Engineer: This site on GDP-mannose 4,6-dehydratase from Candidatus Lokiarchaeota archaeon mixes hydrophobic side chains with lysines and exposed loop backbone. How does a 69-residue minibinder cover the greasy parts while satisfying the polar ones?

The target is: MKILITGSSGFIGSALKRLLEEKGIEVIPFDIKESTLDDVRDFSALQSKVLGINGIIHLAAVSRVKIAHENPLECVNTNIGGMINVLESARLIHTDNNYPWVIFGSSREVYGESPILPVNELSTRKAINVYGVSKLSGEELCKVYSENYGLKVRVLRFSNVYTGKNDHLDRVIPKFILQAFNKEDLVINGTGEEIFDFTYIDDTIQGIWCCIQEIEKNIHLFDDFNISTGVPISLKQLADTIIKKTRSKSTVEFTKPRSYDVNKFYANPSKAIKILGFLPKVMLDEGINLSIAKLKRESS

The starting binder is: MKEFHLKGLNEEELVETHNQITEAAQDGDDVVIYYPKGEGLLSEASQEWRKYLLKEAFPDNKFKLVQED

A model of the two together, with the target as the first chain:
């Protein structure tokens, strides 16, 4: 089996590549960080890499809400422009054996500020920031390409994935751990009552693996899944846990909220459990221990 | 009930066993999980959390946890 991974050198992509290679799968890497020619905005570059592949796992993106807010044109060009290039590349080589399929790494941000928690896959998608709109647009393109051109497509919605190799250190969990190591106060943009569903990287990777196995077995064209723990964690609980586990003298500081942040989110992962056989394994307590250990090694 | 034993498993074997538990549930089997006293992935809280998730996903199946000495 041969799989192209866009974003193959990123946080999720590098961990996924290692897992797939351990399983004997040939991975075609595609990441601008490794080659300036590996740009998802360049349709011809994608076309040159897709010959003979079984699937595309599309992870390349402007992947942070704050960066997208600060750089909306880059976000749209990369996340929407890249998505259509991936789908069109797959369509043009699509054969009667239903290859290549597409798995799209989407985001809980497509749901926006849901009035009902936990969020399931039937919940209204109503993005409140440029990043969320870009991912929602990608999901709609995925659905249209699946239904109109017969591509097998799965949309996986990730939620606050944390802490592995190549993590963005400005994300709240690695940021708080590093602030605690440096004896700095942990800064919450808000009240601390904000709720998130934090998903340890190994569970995210296992969810993608379960999805690969499902899309290889099933003939139905389109489906979508929340890949998360279903456990609501407040930012105050997170900060307190990190201070305790690092044995830091740091305290929690509160600053004004960011207008583009979703305040409360946690998902219902039951569909992914039932259909994909995905069962999350890492609760936050153990996930923070693992994250502390990884960040100590990287900082020494 | 289909039985699964977590005692003595390394991290990779625990992941595989948890995948087998979910596969058994997808097949309609009732499941009992024997687990040792432990921390992290083996903690009672982790086992109860996964049982809750399994029961939510497979409401017609029975899931039982048995802590071993």
């Amino acid at each position: 089996m041969k799989i192209l991974i866009t974003g193959s050198s990123g946080f999720i992509g590098s961990a996924l590549k290692r897992l797939l290679e351990e399983k004997g799968i040939e991975v075609i890497p595609f990441d601008i960080k490794e080659s300036t020619l590996d740009d998802v905005r360049d349709f011809s570059a994608l076309q040159s890499k897709v010959l003979g592949i079984n699937g595309i796992i599309h992870l390349a993106a402007v992947s942070r809400v704050k960066i997208a807010h600060e750089n909306p044109l880059e976000c749209v060009n990369t996340n929407i422009g890249g998505m259509i290039n991936v789908l069109e590349s797959a369509r043009l080589i699509h054969t009667d054996n239903n290859y290549p399929w597409v798995i799209f790494g989407s985001s809980r941000e497509v749901y926006g500020e849901s009035p009902i928690l936990p969020v399931n896959e039937l919940s209204t998608r109503k993005a409140i920031n440029v990043y969320g709109v870009s991912k929602l647009s990608g999901e709609e393109l995925c659905k249209v390409y699946s239904e109109n051109y017969g591509l097998k497509v799965r949309v996986l919605r990730f939620s606050n994935v944390y802490t592995g190799k190549n993590d963005h250190l400005d994300r709240v969990i690695p940021k708080f751990i590093l602030q605690a190591f440096n004896k700095e106060d942990l800064v919450i943009n808000g009240t601390g009552e904000e709720i998130f569903d934090f998903t340890y990287i190994d569970d995210t990777i296992q969810g993608i693996w379960c999805c690969i196995q499902e899309i290889e077995k099933n003939i139905h064209l389109f489906d979508d899944f929340n890949i998360s723990t279903g456990v609501p964690i407040s930012l105050k609980q997170l900060a307190d846990t990190i201070i305790k586990k690092t044995r830091s003298k740091s305290t929690v500081e509160f600053t004004k909220p960011r207008s583009y942040d979703v305040n409360k989110f946690y998902a219902n992962p039951s569909k992914a459990i039932k259909i994909l056989g995905f069962l999350p394994k890492v609760m936050l307590d153990e996930g923070i221990n693992l994250s502390i250990a990884k960040l100590k090694r990287e900082s020494s | 009930m289909k039985e699964f034993h977590l005692k003595g498993l390394n991290e990779e074997e625990l992941v595989e066993t948890h995948n087998q538990i979910t596969e058994a549930a997808q097949d309609g089997d009732d499941v009992v999980i024997y687990y040792p006293k432990g921390e992290g992935l083996l903690s009672e809280a982790s086992q109860e959390w996964r049982k809750y998730l399994l029961k939510e996903a497979f409401p017609d199946n029975k899931f039982k946890l048995v802590q071993e000495d």

Analyst: It mainly uses two helices, set against a target loop running through L279, P280 and K281 and the neighbouring helix bearing I273 and K274. Every structure and every effect on binding here is a computed judgement of a modelled interface, not a measurement.

Engineer: The first step is A57L, in the binder's second helix. What happens?

Analyst: It is predicted to be severely damaging. Alanine sits against target S270, I273 and K274, whereas the leucine variant cannot be placed reliably. There is probably too little room for a larger side chain, and A57 stays.

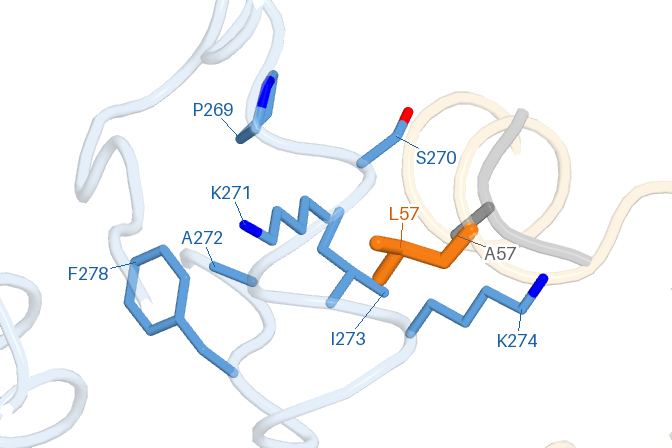
A57L is overlaid on the earlier pose near target S270, I273 and K274, with the old side chain gray, the new one orange and target residues blue. Dashes in these pictures mark polar contacts in a single prediction; only those that persist from model to model count as bonds in the text.

Engineer: What about W49F, in the same helix?

Analyst: That is predicted to be highly damaging. Tryptophan spans target T229, V231 and the stretch from P280 to M283. With phenylalanine no convincing complex emerges, perhaps because the smaller ring cannot cover that broad patch. W49 is kept.

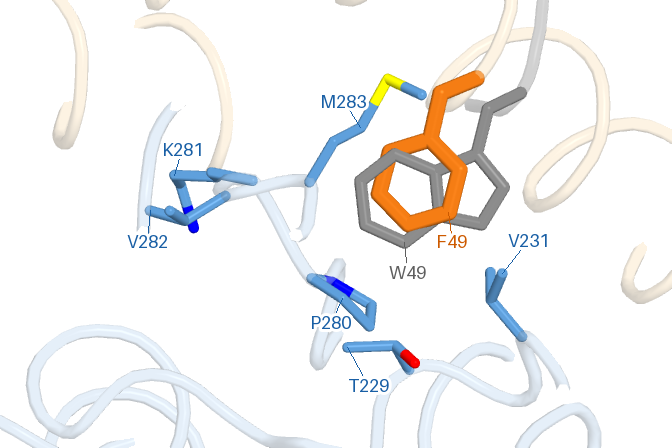
W49F is shown with target T229, V231 and P280 through M283.

Engineer: And V15F, in the first helix?

Analyst: This change is predicted to be advantageous, and it gives the best design so far. Both residues lie against target K281, but a flat ring may cover the lysine's hydrocarbon stem better. Binder H18 also gains contact with target L279.

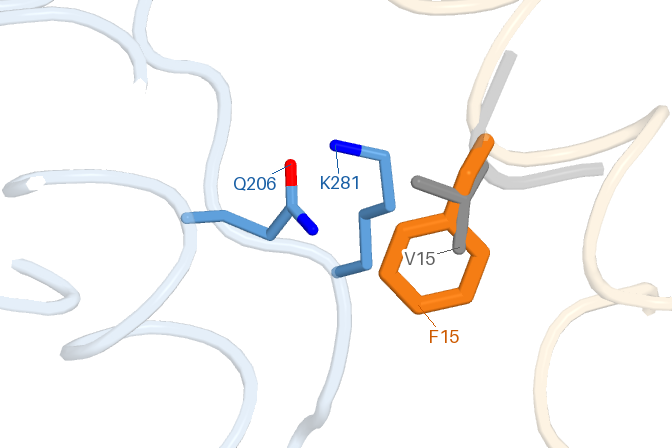
V15F is shown beside target Q206 and K281.

Engineer: With F15 carried forward, how do F15R and L54R fare together?

Analyst: The pair is predicted to be very damaging and is dropped. F15 meets target K281, and L54, in the second helix, meets target L279; with the arginines, the binder's position becomes uncertain. Positive charge could be unwelcome beside either a lysine or a leucine, but the effects cannot be separated.

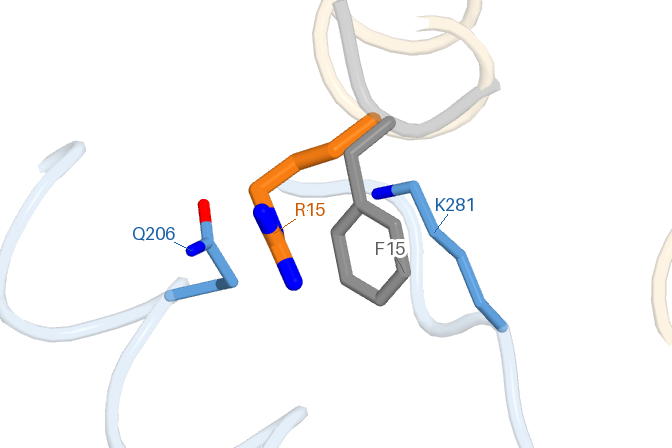
F15R is laid onto the earlier pose beside target Q206 and K281.

Engineer: Suppose G40Y, in a binder loop, comes with R50Q in the second helix?

Analyst: Together they are predicted to be strongly damaging, so neither stays. G40 only grazes target E286, while tyrosine reaches L290. Glutamine keeps arginine's contact with target L279 but hydrogen bonds to the backbone of P280 instead of K281. Although binder T22 and S46 gain backbone bonds, F15 and L41 lose target K281, and W49 trades T229 for G230. The new contacts apparently fail to compensate.

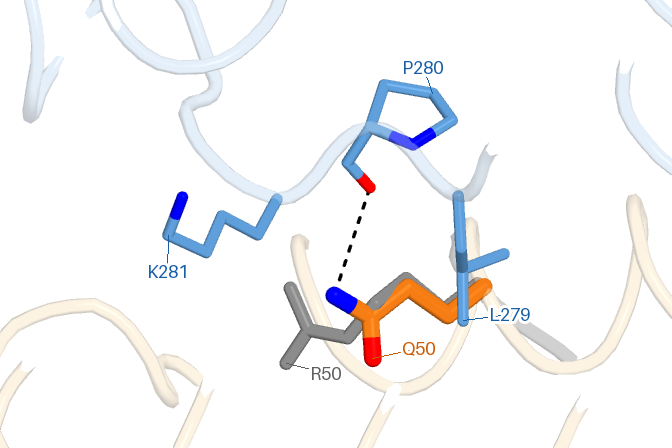
R50Q is shown with target L279, P280 and K281.

Engineer: What of F15I with E56D?

Analyst: They are predicted to be badly damaging and are discarded. F15 rests on target K281, while E56, in the second helix, hardly reaches target S270. The variant has no dependable placement. Losing the ring may matter, as may aspartate's poor fit in helices.

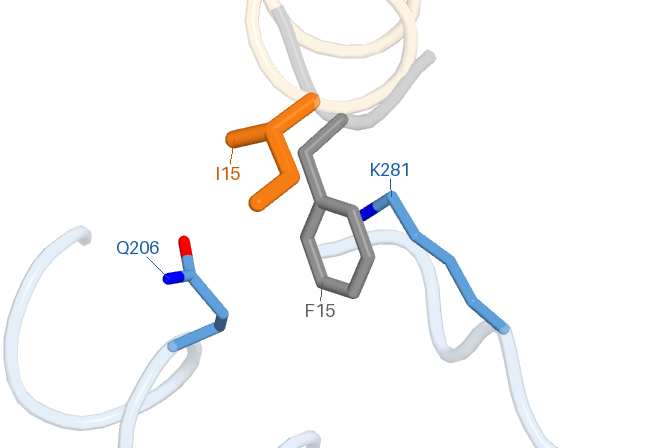
F15I is superimposed on the earlier pose near target Q206 and K281.

Engineer: How does R50Y do alone?

Analyst: It is predicted to be severely damaging. Tyrosine still touches target L279 but loses K281, including the backbone hydrogen bond, and the binder shifts. Binder E11 gains a salt bridge to K281, yet H18 and W49 leave that lysine and T22 leaves target G277. This suggests that R50, which stays, helps hold the binder in register.

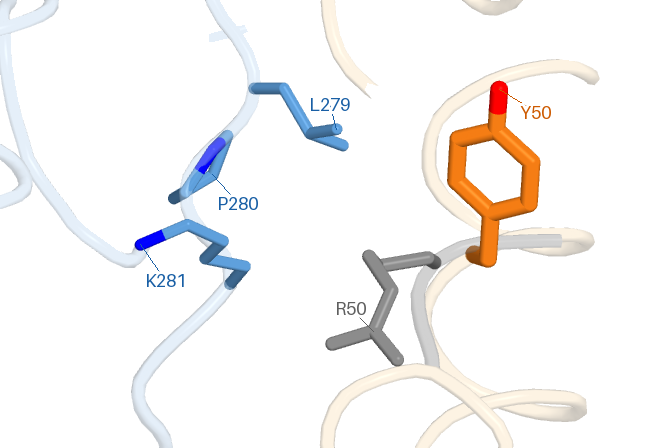
R50Y appears beside target L279, P280 and K281.

Engineer: What follows from Q26V plus E56L?

Analyst: This step is predicted to be highly damaging and is not kept. Q26, in the first helix, hydrogen bonds to the backbone of target K274 and I275, while E56 skims S270. Valine's side chain cannot make such bonds, but without a trustworthy arrangement for the variant, the cause remains open.

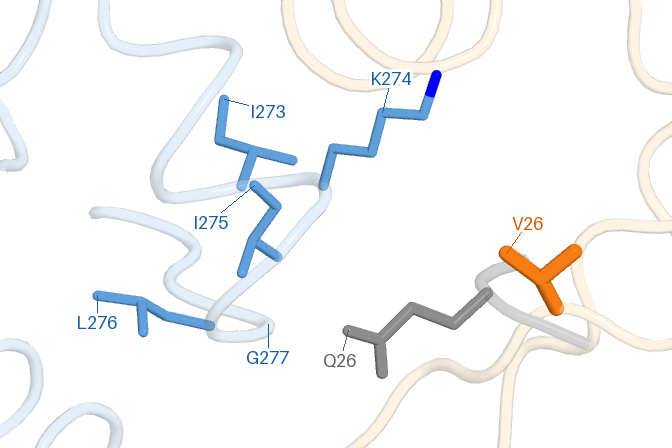
Q26V is shown along target I273 through G277.

Engineer: And S46T with W49F, both in the second helix?

Analyst: The combination is predicted to be very damaging, and both are set aside. Threonine, like serine, only brushes the target. Phenylalanine retains target V231 and M283 but gives up T229, P280, K281 and V282. Binder L41 also loses K281, and R50 loses its backbone bond. That fits the earlier W49F result, though S46T may contribute.

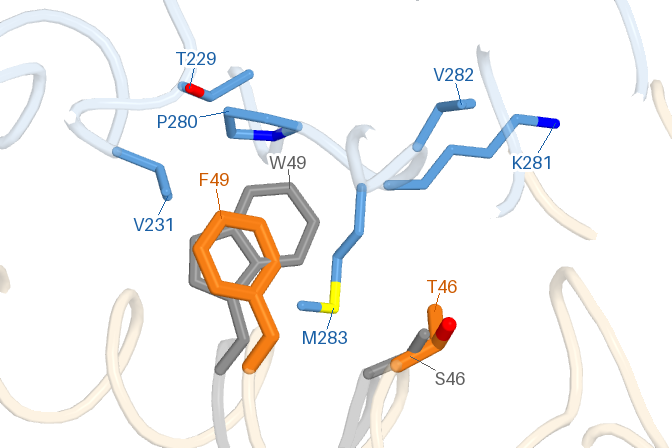
W49F and S46T are shown with target T229, V231 and P280 through M283.

Engineer: What does H18Y do in the first helix?

Analyst: Tyrosine is predicted to be advantageous, and it joins F15 in the best design so far. It touches target L279 and K281 just as histidine does, while binder L41 loses K281. The larger ring may cover them more fully, but the contacts alone do not explain the gain.

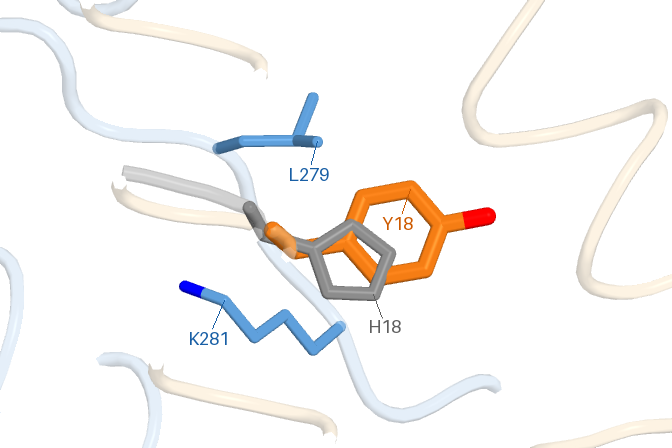
H18Y is shown against target L279 and K281.

Engineer: How about Q26M?

Analyst: It is predicted to be tolerated, leaving things essentially level, so Q26 remains. Methionine exchanges the backbone bonds to target K274 and I275 for contact with G277, and binder N19 gains a hydrogen bond to target Q206. Glutamine's bonds therefore seem replaceable.

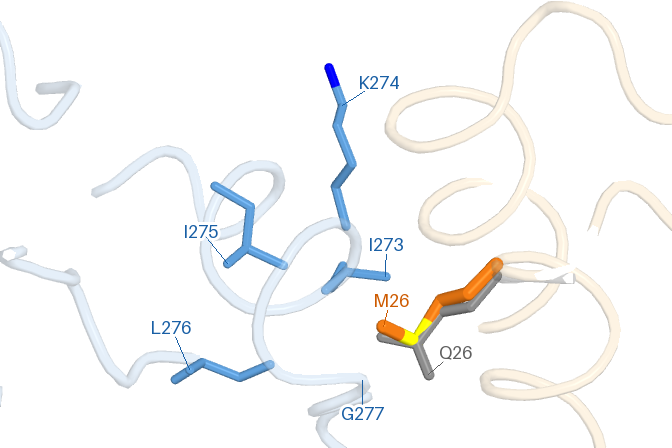
Q26M appears alongside target I273 through G277.

Engineer: What if N19L is paired with F58D?

Analyst: That pairing is predicted to be strongly damaging and is left behind. N19, in the first helix, hydrogen bonds to target K281, and the loop residue F58 covers target I273 and K274. No reliable complex is found after the changes. Removing a polar partner or putting charge against isoleucine could each be responsible.

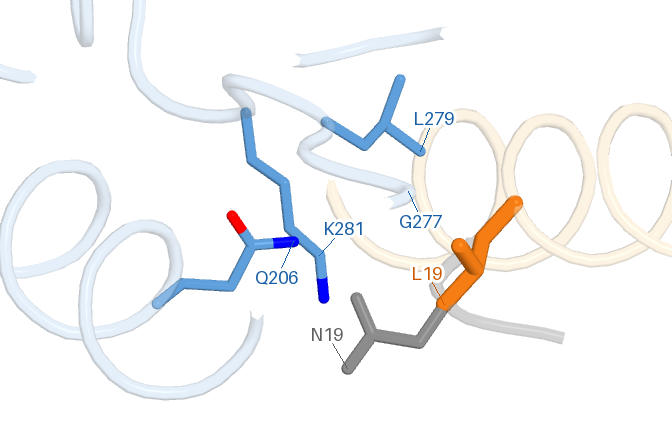
N19L is shown among target Q206, G277, L279 and K281.

Engineer: And E11Q in the first helix, with L42G in a loop?

Analyst: These are predicted to be advantageous together, and both enter the best design so far. Neither position has a consistent target contact before or after, so the contacts offer no explanation, and neither change can take the credit alone.

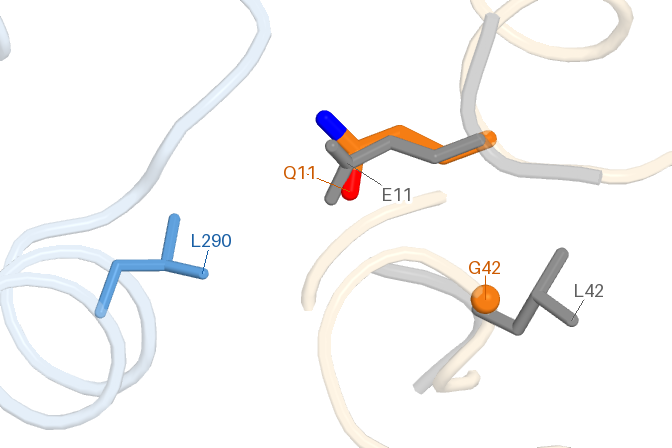
E11Q and L42G are shown with target L290.

Engineer: From there, what do F15Y and R50A do?

Analyst: They are predicted to be severely damaging, and neither is adopted. Tyrosine keeps target K281, adds D202 and Q206, and hydrogen bonds to D203. Alanine, however, scarcely reaches target L279 and lacks arginine's bond to the K281 backbone; binder N19 loses its K281 bond too. Given R50Y, losing arginine is the likelier cause, although this step does not isolate it.

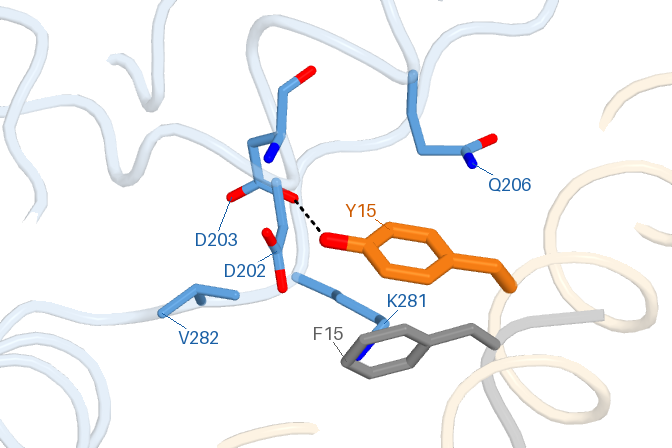
F15Y is shown near target D202, D203, Q206 and K281.

Engineer: What about L41D, in the binder loop?

Analyst: Aspartate is predicted to be damaging, though less so than the other setbacks, and L41 stays. Leucine lies against target V282 and E286. Aspartate gains a salt bridge to K281 but loses V282 and remains beside E286. Lost hydrophobic contact and repulsion between the acids may outweigh the bridge.

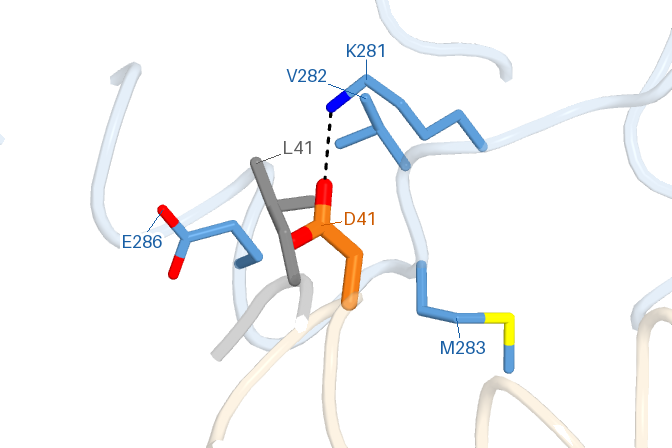
L41D is shown with target K281, V282, M283 and E286.

Engineer: Which design is best overall?

Analyst: The one carrying E11Q, V15F, H18Y and L42G. It is predicted to be far better than the start, with a confidently modelled interface.

Its sequence is: MKEFHLKGLNQEELFETYNQITEAAQDGDDVVIYYPKGEGLGSEASQEWRKYLLKEAFPDNKFKLVQED

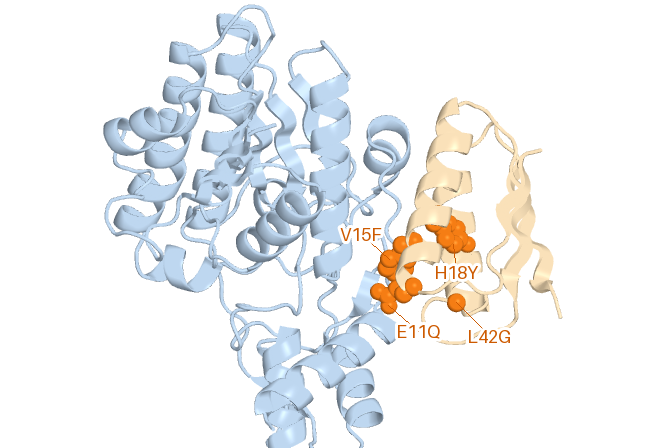
The final complex has the target in pale blue and the binder in pale orange, with side chains that differ from the start as orange spheres.

Engineer: So what does this target want from a binder?

Analyst: On the second helix, the predictions favor a broad tryptophan at 49 over target V231 and the P280 to M283 stretch, arginine at 50 bonding to the K281 backbone, and a small alanine at 57. Binder L53, L54 and F58 supply hydrophobic cover around target L279 and I273, though none is changed alone.

On the first helix, they favor aromatic F15 and Y18 around target K281, with N19 as a polar partner, while position 26 accepts glutamine or methionine. They also prefer leucine at 41, and Q11 with G42 as a pair. They disfavor shrinking W49, replacing R50, enlarging A57 and putting charge at the hydrophobic contacts. A new salt bridge or hydrogen bond is no guarantee of better predicted binding when existing contacts are lost along the way.